# Side-chain substitutions in a minibinder against a Nocardiaceae nitroreductase family protein

A surface that mixes exposed aromatic rings with lysines and arginines asks two things of a binder: it must cover the nonpolar patches while leaving the neighboring charges paired or in water. This site on a deazaflavin-dependent nitroreductase family protein from Nocardiaceae posed that problem for a 75-residue minibinder. All structures were modeled, so every effect on binding is a prediction and not a measurement.

Target sequence: MQKLTVERVIAAPIETVFNWFADTENYSASQAVLQNKLIQPAADVPYGVGAVRKVTWFFGRYTERITTYDAPHKIGWVIESGFPAIRHQGAELNFSEVAGGTRVVLTTTAEAAIPFGADFATRTFGFPVLAAGYRSVLKTAEVAITSPRKAQQRTRQGWLAKPRNYVFDQVLKLIRNIHHLMLKVSGGKWGNKQFGMAAIELHVLGRKSKARRTAVLWVPVMEPGRVVLVASKEGDDRDPEWYKNLVATPEVELTIDGVTTPWLAHTADRAEKAELWPRIVKAYHGFAVYQTRTDRDIPVVVCVPREDVGSAADQAFAAGRAKAASKANEAAASNGAAGATKTAGATKAAGAAKPAAARK

Starting binder sequence: SREEMVKERVEFVADLIRIFDPEFEVMVEDLGEGRVRLTIKKGDEVKAFVFSSKSSDEELIDAVDKVFEAVREMS

The predicted pose of the binder on its target:
């Protein structure tokens, strides 16, 4: 069991202090609290035992049930559900008369966490953030009780209008920097899973122009002997132009990591798409969102390597490659860089900055 | 501007989800016209949420609350 304790002495009578903390909506005056709503009042007193409240912090959300209400000395609650996950947590506020006013002590406990995954993140980052949140609430209470005009000026600010608390900003900046370091050290293995799509160039025979046409695509599935493309056009009801060209002439080229090789494309049938779709969505879940925007069954294209060359498409591809190479040599010469190392083969790959399921 | 503030706050919510549950995949997309989409994925479950700079602050807070509830349910 781990214990968090936060306290403050407020220069006011115990009943005044207790009543402020008993009113759940008062917590929203804190910069840490976006809202605190009493969603189920208790039978005897609205804030008493059995009351249920929903607390939305800037860092998470909890549903809490009041389990102890001993006015003016104690309020206790349990967390029934929430994010970030905190297991077996009871919390209480204790109020006592002291010299100088009322001592408020917040105590919360949690079970010992498993050392990896979500439990590790909660222990390392969640408790410090929660402690800062409760310190903010206690300070807000003191200002509200001892300086009401000042507190009134600070309340009623919306989520966007609430000034960023410098301490919270510094804590969250530190946490973000630690998270970026964890990703760097683990090579992306720990922390956020990234969208694992590579940018490639798809070269097709234009069905009207009979010339090599190039589209830059983010590819959700790339493995030995198979590359999978998605003709989503971001959920538009129309097929992308590259897909129409590919259907007309399934002999294509792919440029992957600057290397251009010949491939044969086909549209996946229902069974093949059903096998691939979970993997496609795992790579980029926006494809599932795009499918919700259209009645069109979004085509999935499977590319496999081909050994045969010399078709009319291949002749157009060879001509298009030669033209692109000539243009790259002219660009290198105009830069005046004898021995310049800027590779011509990489020129289009750098242009794909975001997922675009389809380009003309 | 209000558009930039909404995007910044949605990106902050995305970062919180990434930090506290590394099995989530999270994406923030600018839809233009002051709209931002937050997409969250864990396992086979995917949910998306749209935030508009034209919404009231109360509506934006409620949208954040719904995101956090969805993350809890998907956990």
């Amino acid at each position: 069991m781990q214990k968090l304790t936060v306290e403050r002495v407020i220069a006011a009578p115990i009943e005044t202090v207790f009543n402020w903390f008993a009113d759940t909506e008062n917590y929203s005056a804190s910069q840490a609290v976006l809202q605190n709503k009493l969603i189920q009042p208790a039978a005897d007193v609205p804030y008493g035992v059995g009351a249920v409240r929903k607390v939305t912090w800037f860092f998470g959300r909890y549903t809490e049930r009041i389990t102890t209400y001993d006015a003016p000395h104690k309020i206790g609650w349990v967390i029934e559900s929430g994010f970030p996950a905190i297991r077996h947590q009871g919390a209480e506020l204790n109020f006592s008369e002291v010299a100088g006013g009322t001592r408020v002590v917040l105590t919360t406990t949690a079970e010992a966490a498993i050392p990896f995954g979500a439990d590790f993140a909660t222990r390392t980052f969640g408790f410090p953030v929660l402690a800062a949140g409760y310190r903010s609430v206690l300070k807000t209470a003191e200002v509200a009780i001892t300086s009401p005009r000042k507190a009134q000026q600070r309340t009623r600010q919306g989520w966007l209008a609430k000034p960023r608390n410098y301490v919270f900003d510094q804590v969250l900046k530190l946490i973000r920097n630690i998270h970026h370091l964890m990703l760097k050290v683990s090579g992306g293995k720990w922390g956020n899973k990234q969208f694992g799509m590579a940018a490639i160039e798809l070269h097709v025979l234009g069905r009207k122009s009979k010339a090599r046409r190039t589209a830059v695509l983010w590819v959700p599935v790339m493995e030995p002997g198979r590359v999978v493309l998605v003709a989503s056009k971001e959920g538009d009801d129309r097929d992308p132009e590259w897909y129409k060209n590919l259907v007309a002439t399934p002999e294509v080229e792919l440029t992957i990591d600057g290397v251009t090789t010949p491939w044969l494309a086909h549209t996946a049938d229902r069974a093949e798409k059903a096998e691939l779709w979970p993997r496609i969505v795992k790579a980029y879940h926006g494809f599932a969102v795009y499918q919700t925007r259209t009645d069109r069954d979004i085509p999935v294209v499977v590319c496999v390597p081909r050994e045969d060359v010399g078709s009319a498409a291949d002749q157009a591809f060879a001509a298009g490659r030669a033209k692109a190479a000539s243009k790259a040599n002219e660009a290198a010469a105009s830069n005046g860089a004898a021995g310049a190392t800027k590779t011509a083969g990489a020129t289009k790959a750098a242009g794909a900055a975001k997922p675009a399921a389809a380009r003309k | 501007s209000r558009e930039e503030m909404v995007k910044e706050r949605v990106e902050f919510v995305a970062d919180l989800i990434r930090i506290f549950d590394p099995e989530f995949e999270v994406m923030v997309e600018d839809l233009g016209e002051g709209r931002v989409r937050l997409t969250i994925k864990k396992g086979d479950e995917v949910k998306a949420f749209v935030f508009s700079s034209k919404s009231s602050d109360e509506e934006l807070i409620d949208a954040v609350d719904k995101v956090f509830e969805a993350v809890r349910e998907m956990s």

The starting binder engaged the target through two helices. The first ran along a largely nonpolar surface that included target W159, L160, L172 and I175, while the second lay across the strands bearing target K54, R61 and F83. Each variant was made from and compared with the current lead, initially the starting design.

## R2->W, F20->I and R37->D

The variant carrying R2->W, F20->I and R37->D ranked far lower than the current lead. In the first helix, binder R2 had rested against target L160, and binder F20 against target F83, P84 and F125. Binder R37, on the second strand, had no consistent partner. No reliable complex emerged. Removing a ring from an aromatic cluster was a plausible cause, but its effect could not be separated from the others.

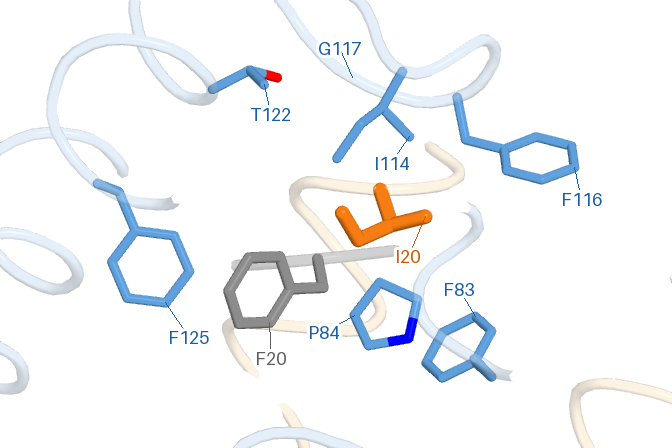
Binder F20->I near target F83, P84 and F125, with the old side chain in gray, the new one in orange and target residues in blue. Throughout, dashed lines are the polar contacts of just the one model drawn; the text goes by what most predictions agree on, which may be fewer bonds.

## R18->Q and E69->F

Combining R18->Q with E69->F was expected to give a much weaker binder. Binder R18 had only grazed target H179, whereas E69, in the binder's second helix, had formed a salt bridge with target R61. Phenylalanine cannot supply that countercharge, which may explain why the variant had no well-defined placement.

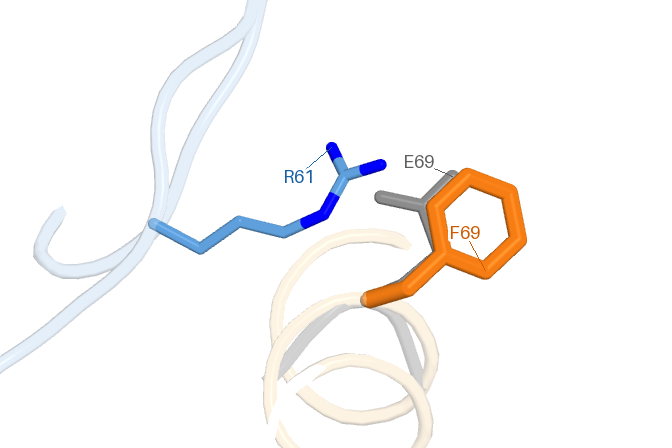
Binder E69->F beside target R61, with the variant superimposed on the earlier pose.

## M5->R, L60->F and F68->W

With M5->R, L60->F and F68->W, the design ranked far lower. Binder M5 and L60 had both contacted target L160, and binder F68 had lain over target F59, G60, R61 and F83. The new binding mode was uncertain. A charge beside the target leucine, or extra bulk at either of the other positions, could have disrupted the fit.

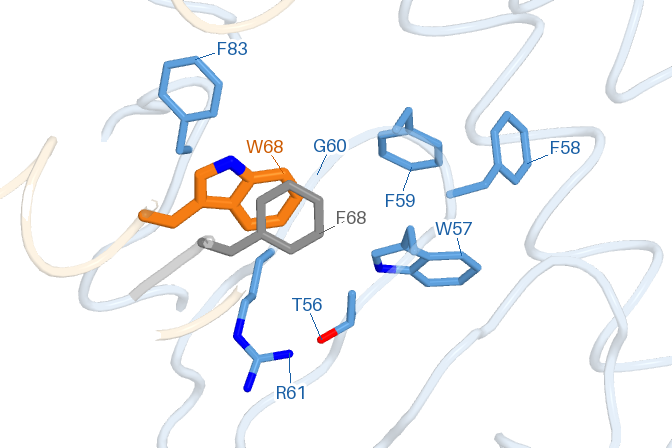
Binder F68->W among target F59, G60, R61 and F83.

## L16->K, R18->Y and K41->S

A much weaker binder was predicted for L16->K, R18->Y and K41->S together. Of the original residues, only binder L16 had a firm contact, with target F59. Burying a lysine there would probably be costly, although the variant gave no dependable structure in which to check this.

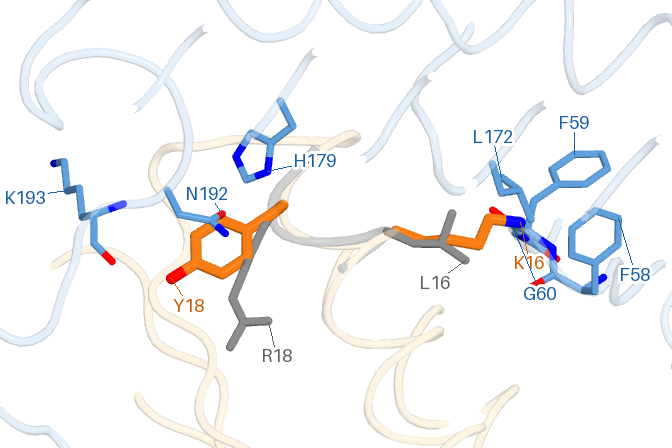
Binder L16->K and R18->Y overlaid on the earlier pose, near target F58, F59, L172 and H179.

## V64->I and F68->L

The second-helix pair V64->I and F68->L ranked far lower. Binder V64 had touched target W159, and the ring of binder F68 had covered the target strand around G60. Both positions stayed nonpolar, yet the binder could no longer be placed with confidence, suggesting that shape mattered as well as hydrophobicity.

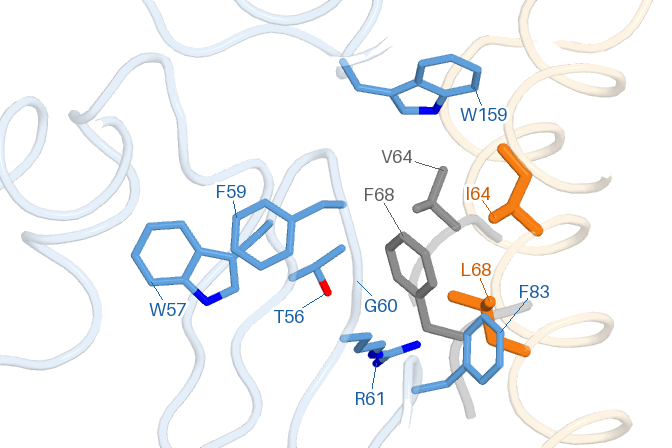
Binder V64->I and F68->L with target F59, G60, R61, F83 and W159.

## R9->W

R9->W ranked about level with the current lead and was not retained. Binder R9, in the first helix, had lain against target W159 and hydrogen-bonded to its backbone. The tryptophan instead met target F83 and I175 in a different binding orientation, so the similar rank did not show that it could fill the arginine's role.

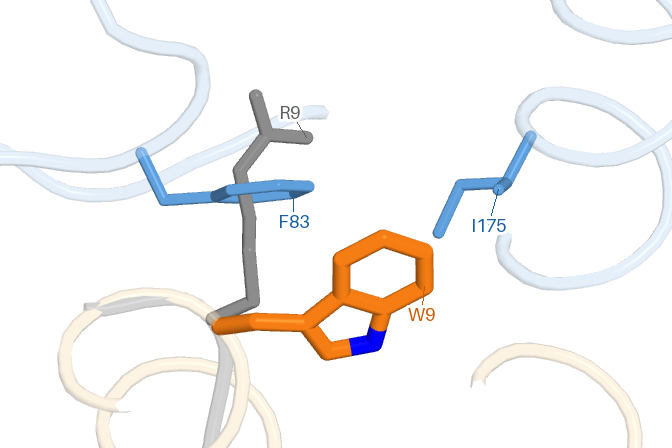
Binder R9->W near target F83 and I175, with the old binder superimposed on the new pose.

## D65->E

On its own, D65->E was expected to weaken binding greatly. From the second helix, binder D65 had formed salt bridges with target K54 and R61 and a hydrogen bond with target T56. Glutamate preserved the charge but yielded no reliable complex. Its extra methylene probably carried the carboxylate beyond the spot where these partners converged.

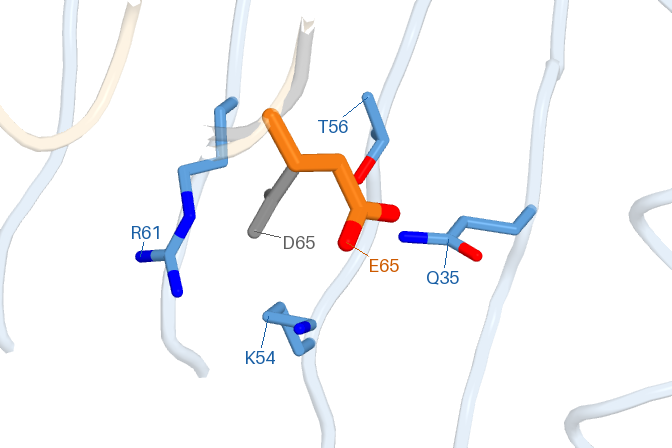
Binder D65->E overlaid on the earlier pose, beside target Q35, K54, T56 and R61.

## M27->R

The M27->R variant ranked far lower. Binder M27, on the first strand, had made no persistent contact with the target, and the variant's placement was unresolved. The contacts did not explain this result.

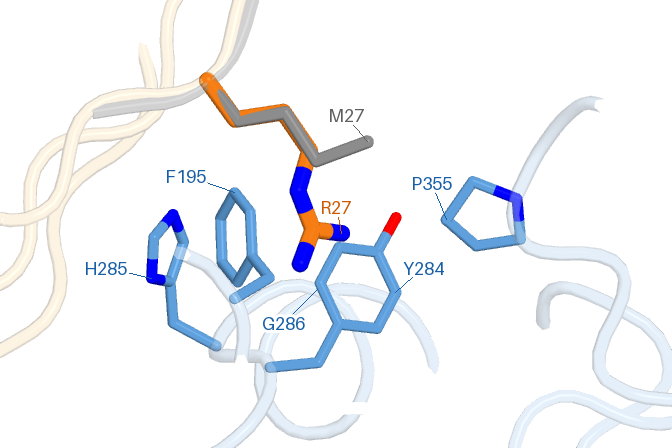
Binder M27->R overlaid on the earlier pose, near target F195, Y284 and H285.

## E29->A

E29->A was predicted to make a much weaker binder. Binder E29, also on the first strand, had lacked a steady target partner, and no trustworthy complex was obtained with alanine. Here too, the contacts left the cause open.

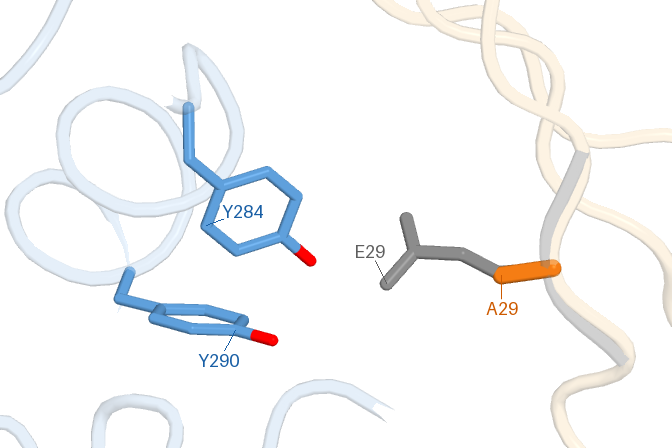
Binder E29->A overlaid on the earlier pose, near target Y284 and Y290.

## E8->Y, I40->N and F68->N

Together, E8->Y, I40->N and F68->N ranked far below the current lead. Neither binder E8 nor I40 had consistently touched the target, and the variant's orientation was uncertain. A small polar residue at binder position 68 would leave target F59 and F83 less covered, while asparagine in the second strand might have destabilized the binder's own fold.

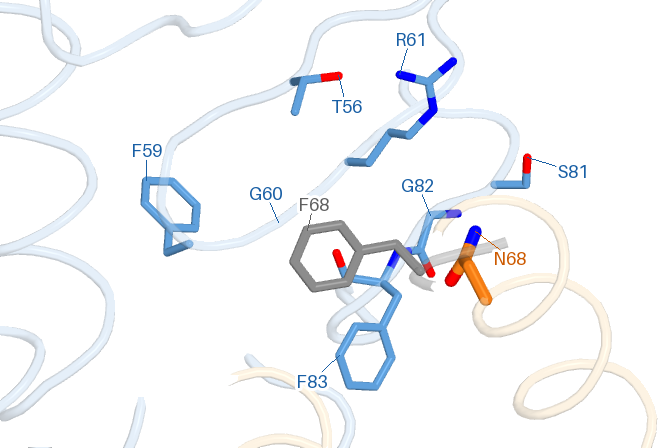
Binder F68->N facing target F59, G60, R61 and F83.

## E25->H and R37->K

The strand substitutions E25->H and R37->K gave a design expected to bind much more weakly. Binder E25 had only brushed target Q194, and binder R37 had no regular contact. Such marginal interactions offered little explanation for the loss of a well-defined complex.

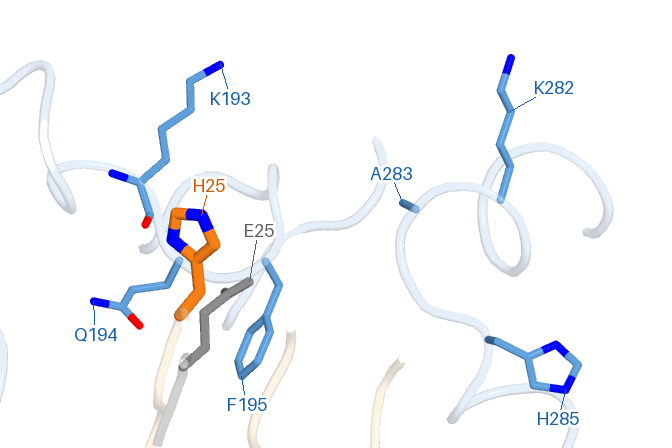
Binder E25->H near target K193, Q194 and F195.

## I19->V

I19->V ranked higher and became the current lead. Near the end of the first helix, binder I19 had contacted target I175 and H179, whereas valine sat against target I178, H179 and M182. The binder shifted, bringing its second-strand residues T39 and K41 onto target F195. Removing a methyl group while keeping a branched nonpolar side chain apparently let the helix reseat and the sheet engage.

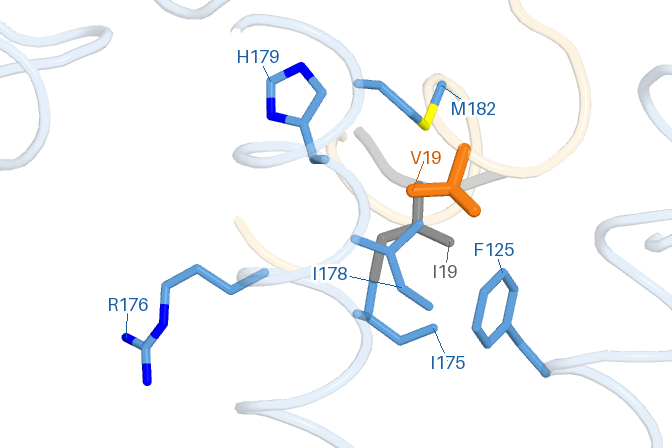
Binder I19->V against target I175, I178, H179 and M182.

## R2->F, M5->F and V71->L

Adding R2->F, M5->F and V71->L was expected to give a stronger binder, and all three were carried forward. Binder F2 kept the contact with target L160, binder F5 reached target W159 as well as L160, and binder L71 remained on target F83. Elsewhere, binder E8, R9 and D21 gained contacts with target L172, F168 and F83, respectively, while binder V6 left target L160 and binder D15 lost its hydrogen bond and packing with target H179. Fuller coverage of nonpolar surface was a likely benefit, though this variant isolated no single substitution.

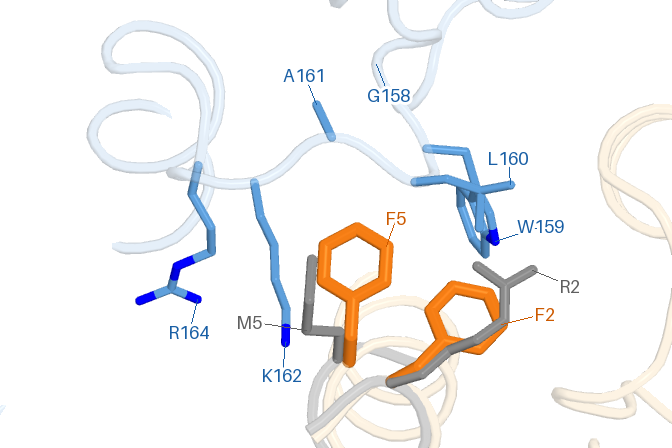
Binder R2->F and M5->F around target W159, L160 and A161.

## F5->M

Restoring methionine through F5->M left the rank essentially unchanged, and the current lead kept F5. The ring had packed against target W159 and L160, whereas methionine only skimmed target L160 and P163. Other contacts rearranged: binder E29 and L31 gained target H285, for example, while binder E8 lost target L172. The ring thus seemed dispensable, suggesting that the preceding gain owed more to binder F2, L71 or both.

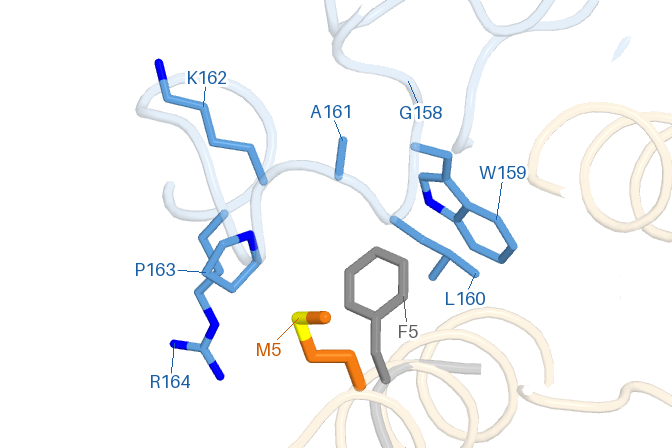
Binder F5->M beside target W159, L160 and P163.

## F2->M, F12->E and R72->W

The combination of F2->M, F12->E and R72->W ranked lower. Binder F12, midway along the first helix, had filled a pocket lined by target F58, F59, F168, V171, L172 and I175. Glutamate retained only target L172 from that set and formed a salt bridge with target R164. Binder M2 lost the packing on target L160, while binder W72 contacted target S81 and G82 as arginine had. New ion pairs, including binder E8 with target R176, probably failed to repay the lost nonpolar packing, and binder R9 now lay near the like charge of target R164.

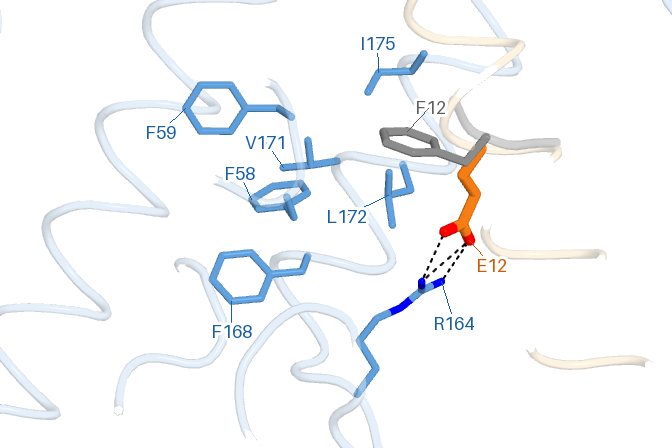
Binder F12->E among target F58, F59, R164, F168, L172 and I175.

## R9->F and L71->V

R9->F with L71->V was predicted to bind far more weakly. The binder adopted a different orientation, in which its position 9 moved from target W159 and F168 to F83 and I175, and its position 71 from target F83 to R164 and F168. Valine had been compatible with the original orientation, and tryptophan at position 9 had relocated similarly, so the new ring probably drove the rearrangement. Because tryptophan had left the rank about level, however, the drop could not be assigned to a ring alone.

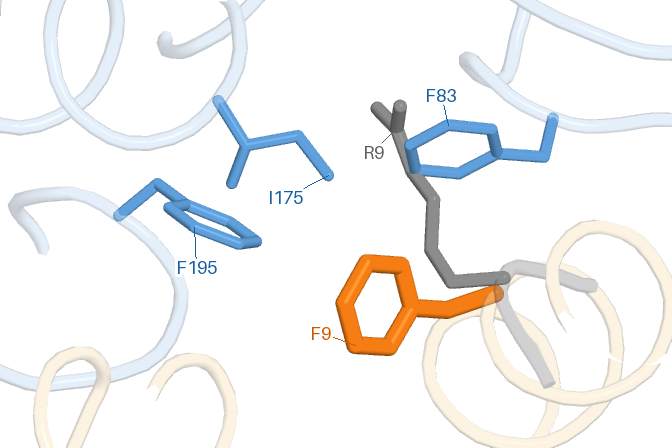
Binder R9->F near target F83, I175 and F195, with the old binder superimposed on the new pose.

## E58->Q and R72->I

The variant with E58->Q and R72->I ranked higher and replaced the current lead. In the second helix, binder E58 had lacked a stable partner, whereas glutamine hydrogen-bonded to target Q35. Binder R72 had rested on target S81 and G82, while isoleucine packed against target R61, G82 and F83. Binder F20 also regained contact with target F83. The amide pairing, the added nonpolar packing and the removal of a positive charge near target R61 may each have helped.

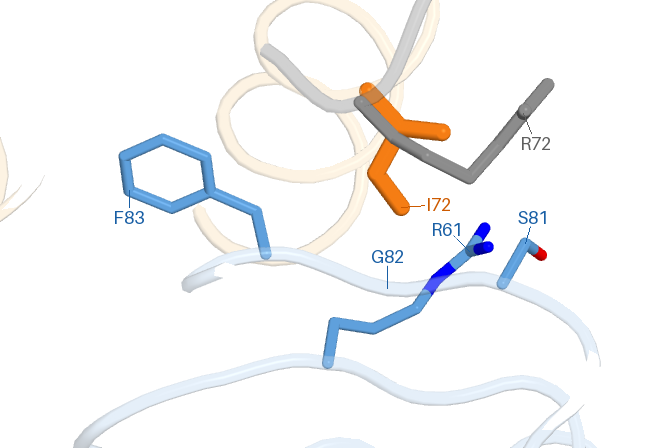
Binder R72->I beside target R61, S81, G82 and F83.

## The design with R2->F, M5->F, I19->V, E58->Q, V71->L and R72->I

This last variant was the best overall. It ranked far higher than the starting design, and its interface was predicted with confidence.

Final binder sequence: SFEEFVKERVEFVADLIRVFDPEFEVMVEDLGEGRVRLTIKKGDEVKAFVFSSKSSDQELIDAVDKVFEALIEMS

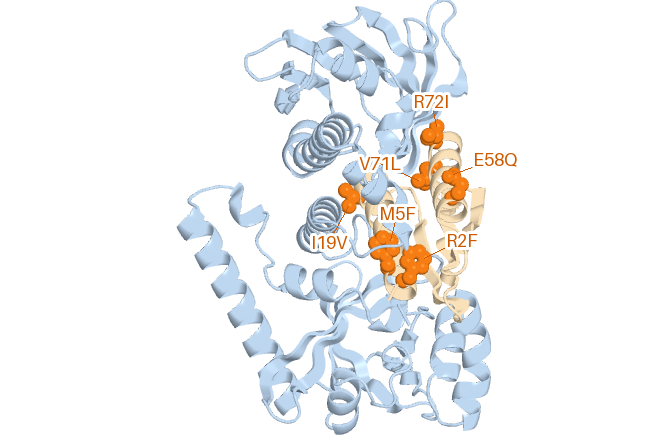
The final complex, with the target in pale blue, the binder in pale orange and side chains that differ from the start as orange spheres.

## What the predictions favored

Along the binder's first helix, the predictions favored a mostly nonpolar face. Binder F12 filled the pocket between target F58, F59 and the helix bearing F168, with binder L16 alongside and binder F20 against target F83 and P84. Valine was preferred to isoleucine at position 19, the only gain traced to a single substitution. Binder F2 covered target L160, position 5 accepted phenylalanine or methionine, and binder R9 lay against target W159 and F168.

On the second helix, the favored arrangement was a short carboxylate at position 65 for target K54, T56 and R61, phenylalanine at 68 and glutamate at 69. The best design added an amide at 58 for target Q35 and aliphatic side chains at 71 and 72 around target F83. Its sheet extended the interface, with binder M27, T39, K41 and V46 on target F195 and binder E29 at target Y284 and H285.

The predictions argued against lengthening binder D65, placing arginine at 27 or trimming E29 to alanine. Variants with a charge at 12 or 16, or with F68 replaced, also ranked lower, although each carried other substitutions. Aromatic residues at position 9 accompanied a different binding orientation and brought no predicted advantage.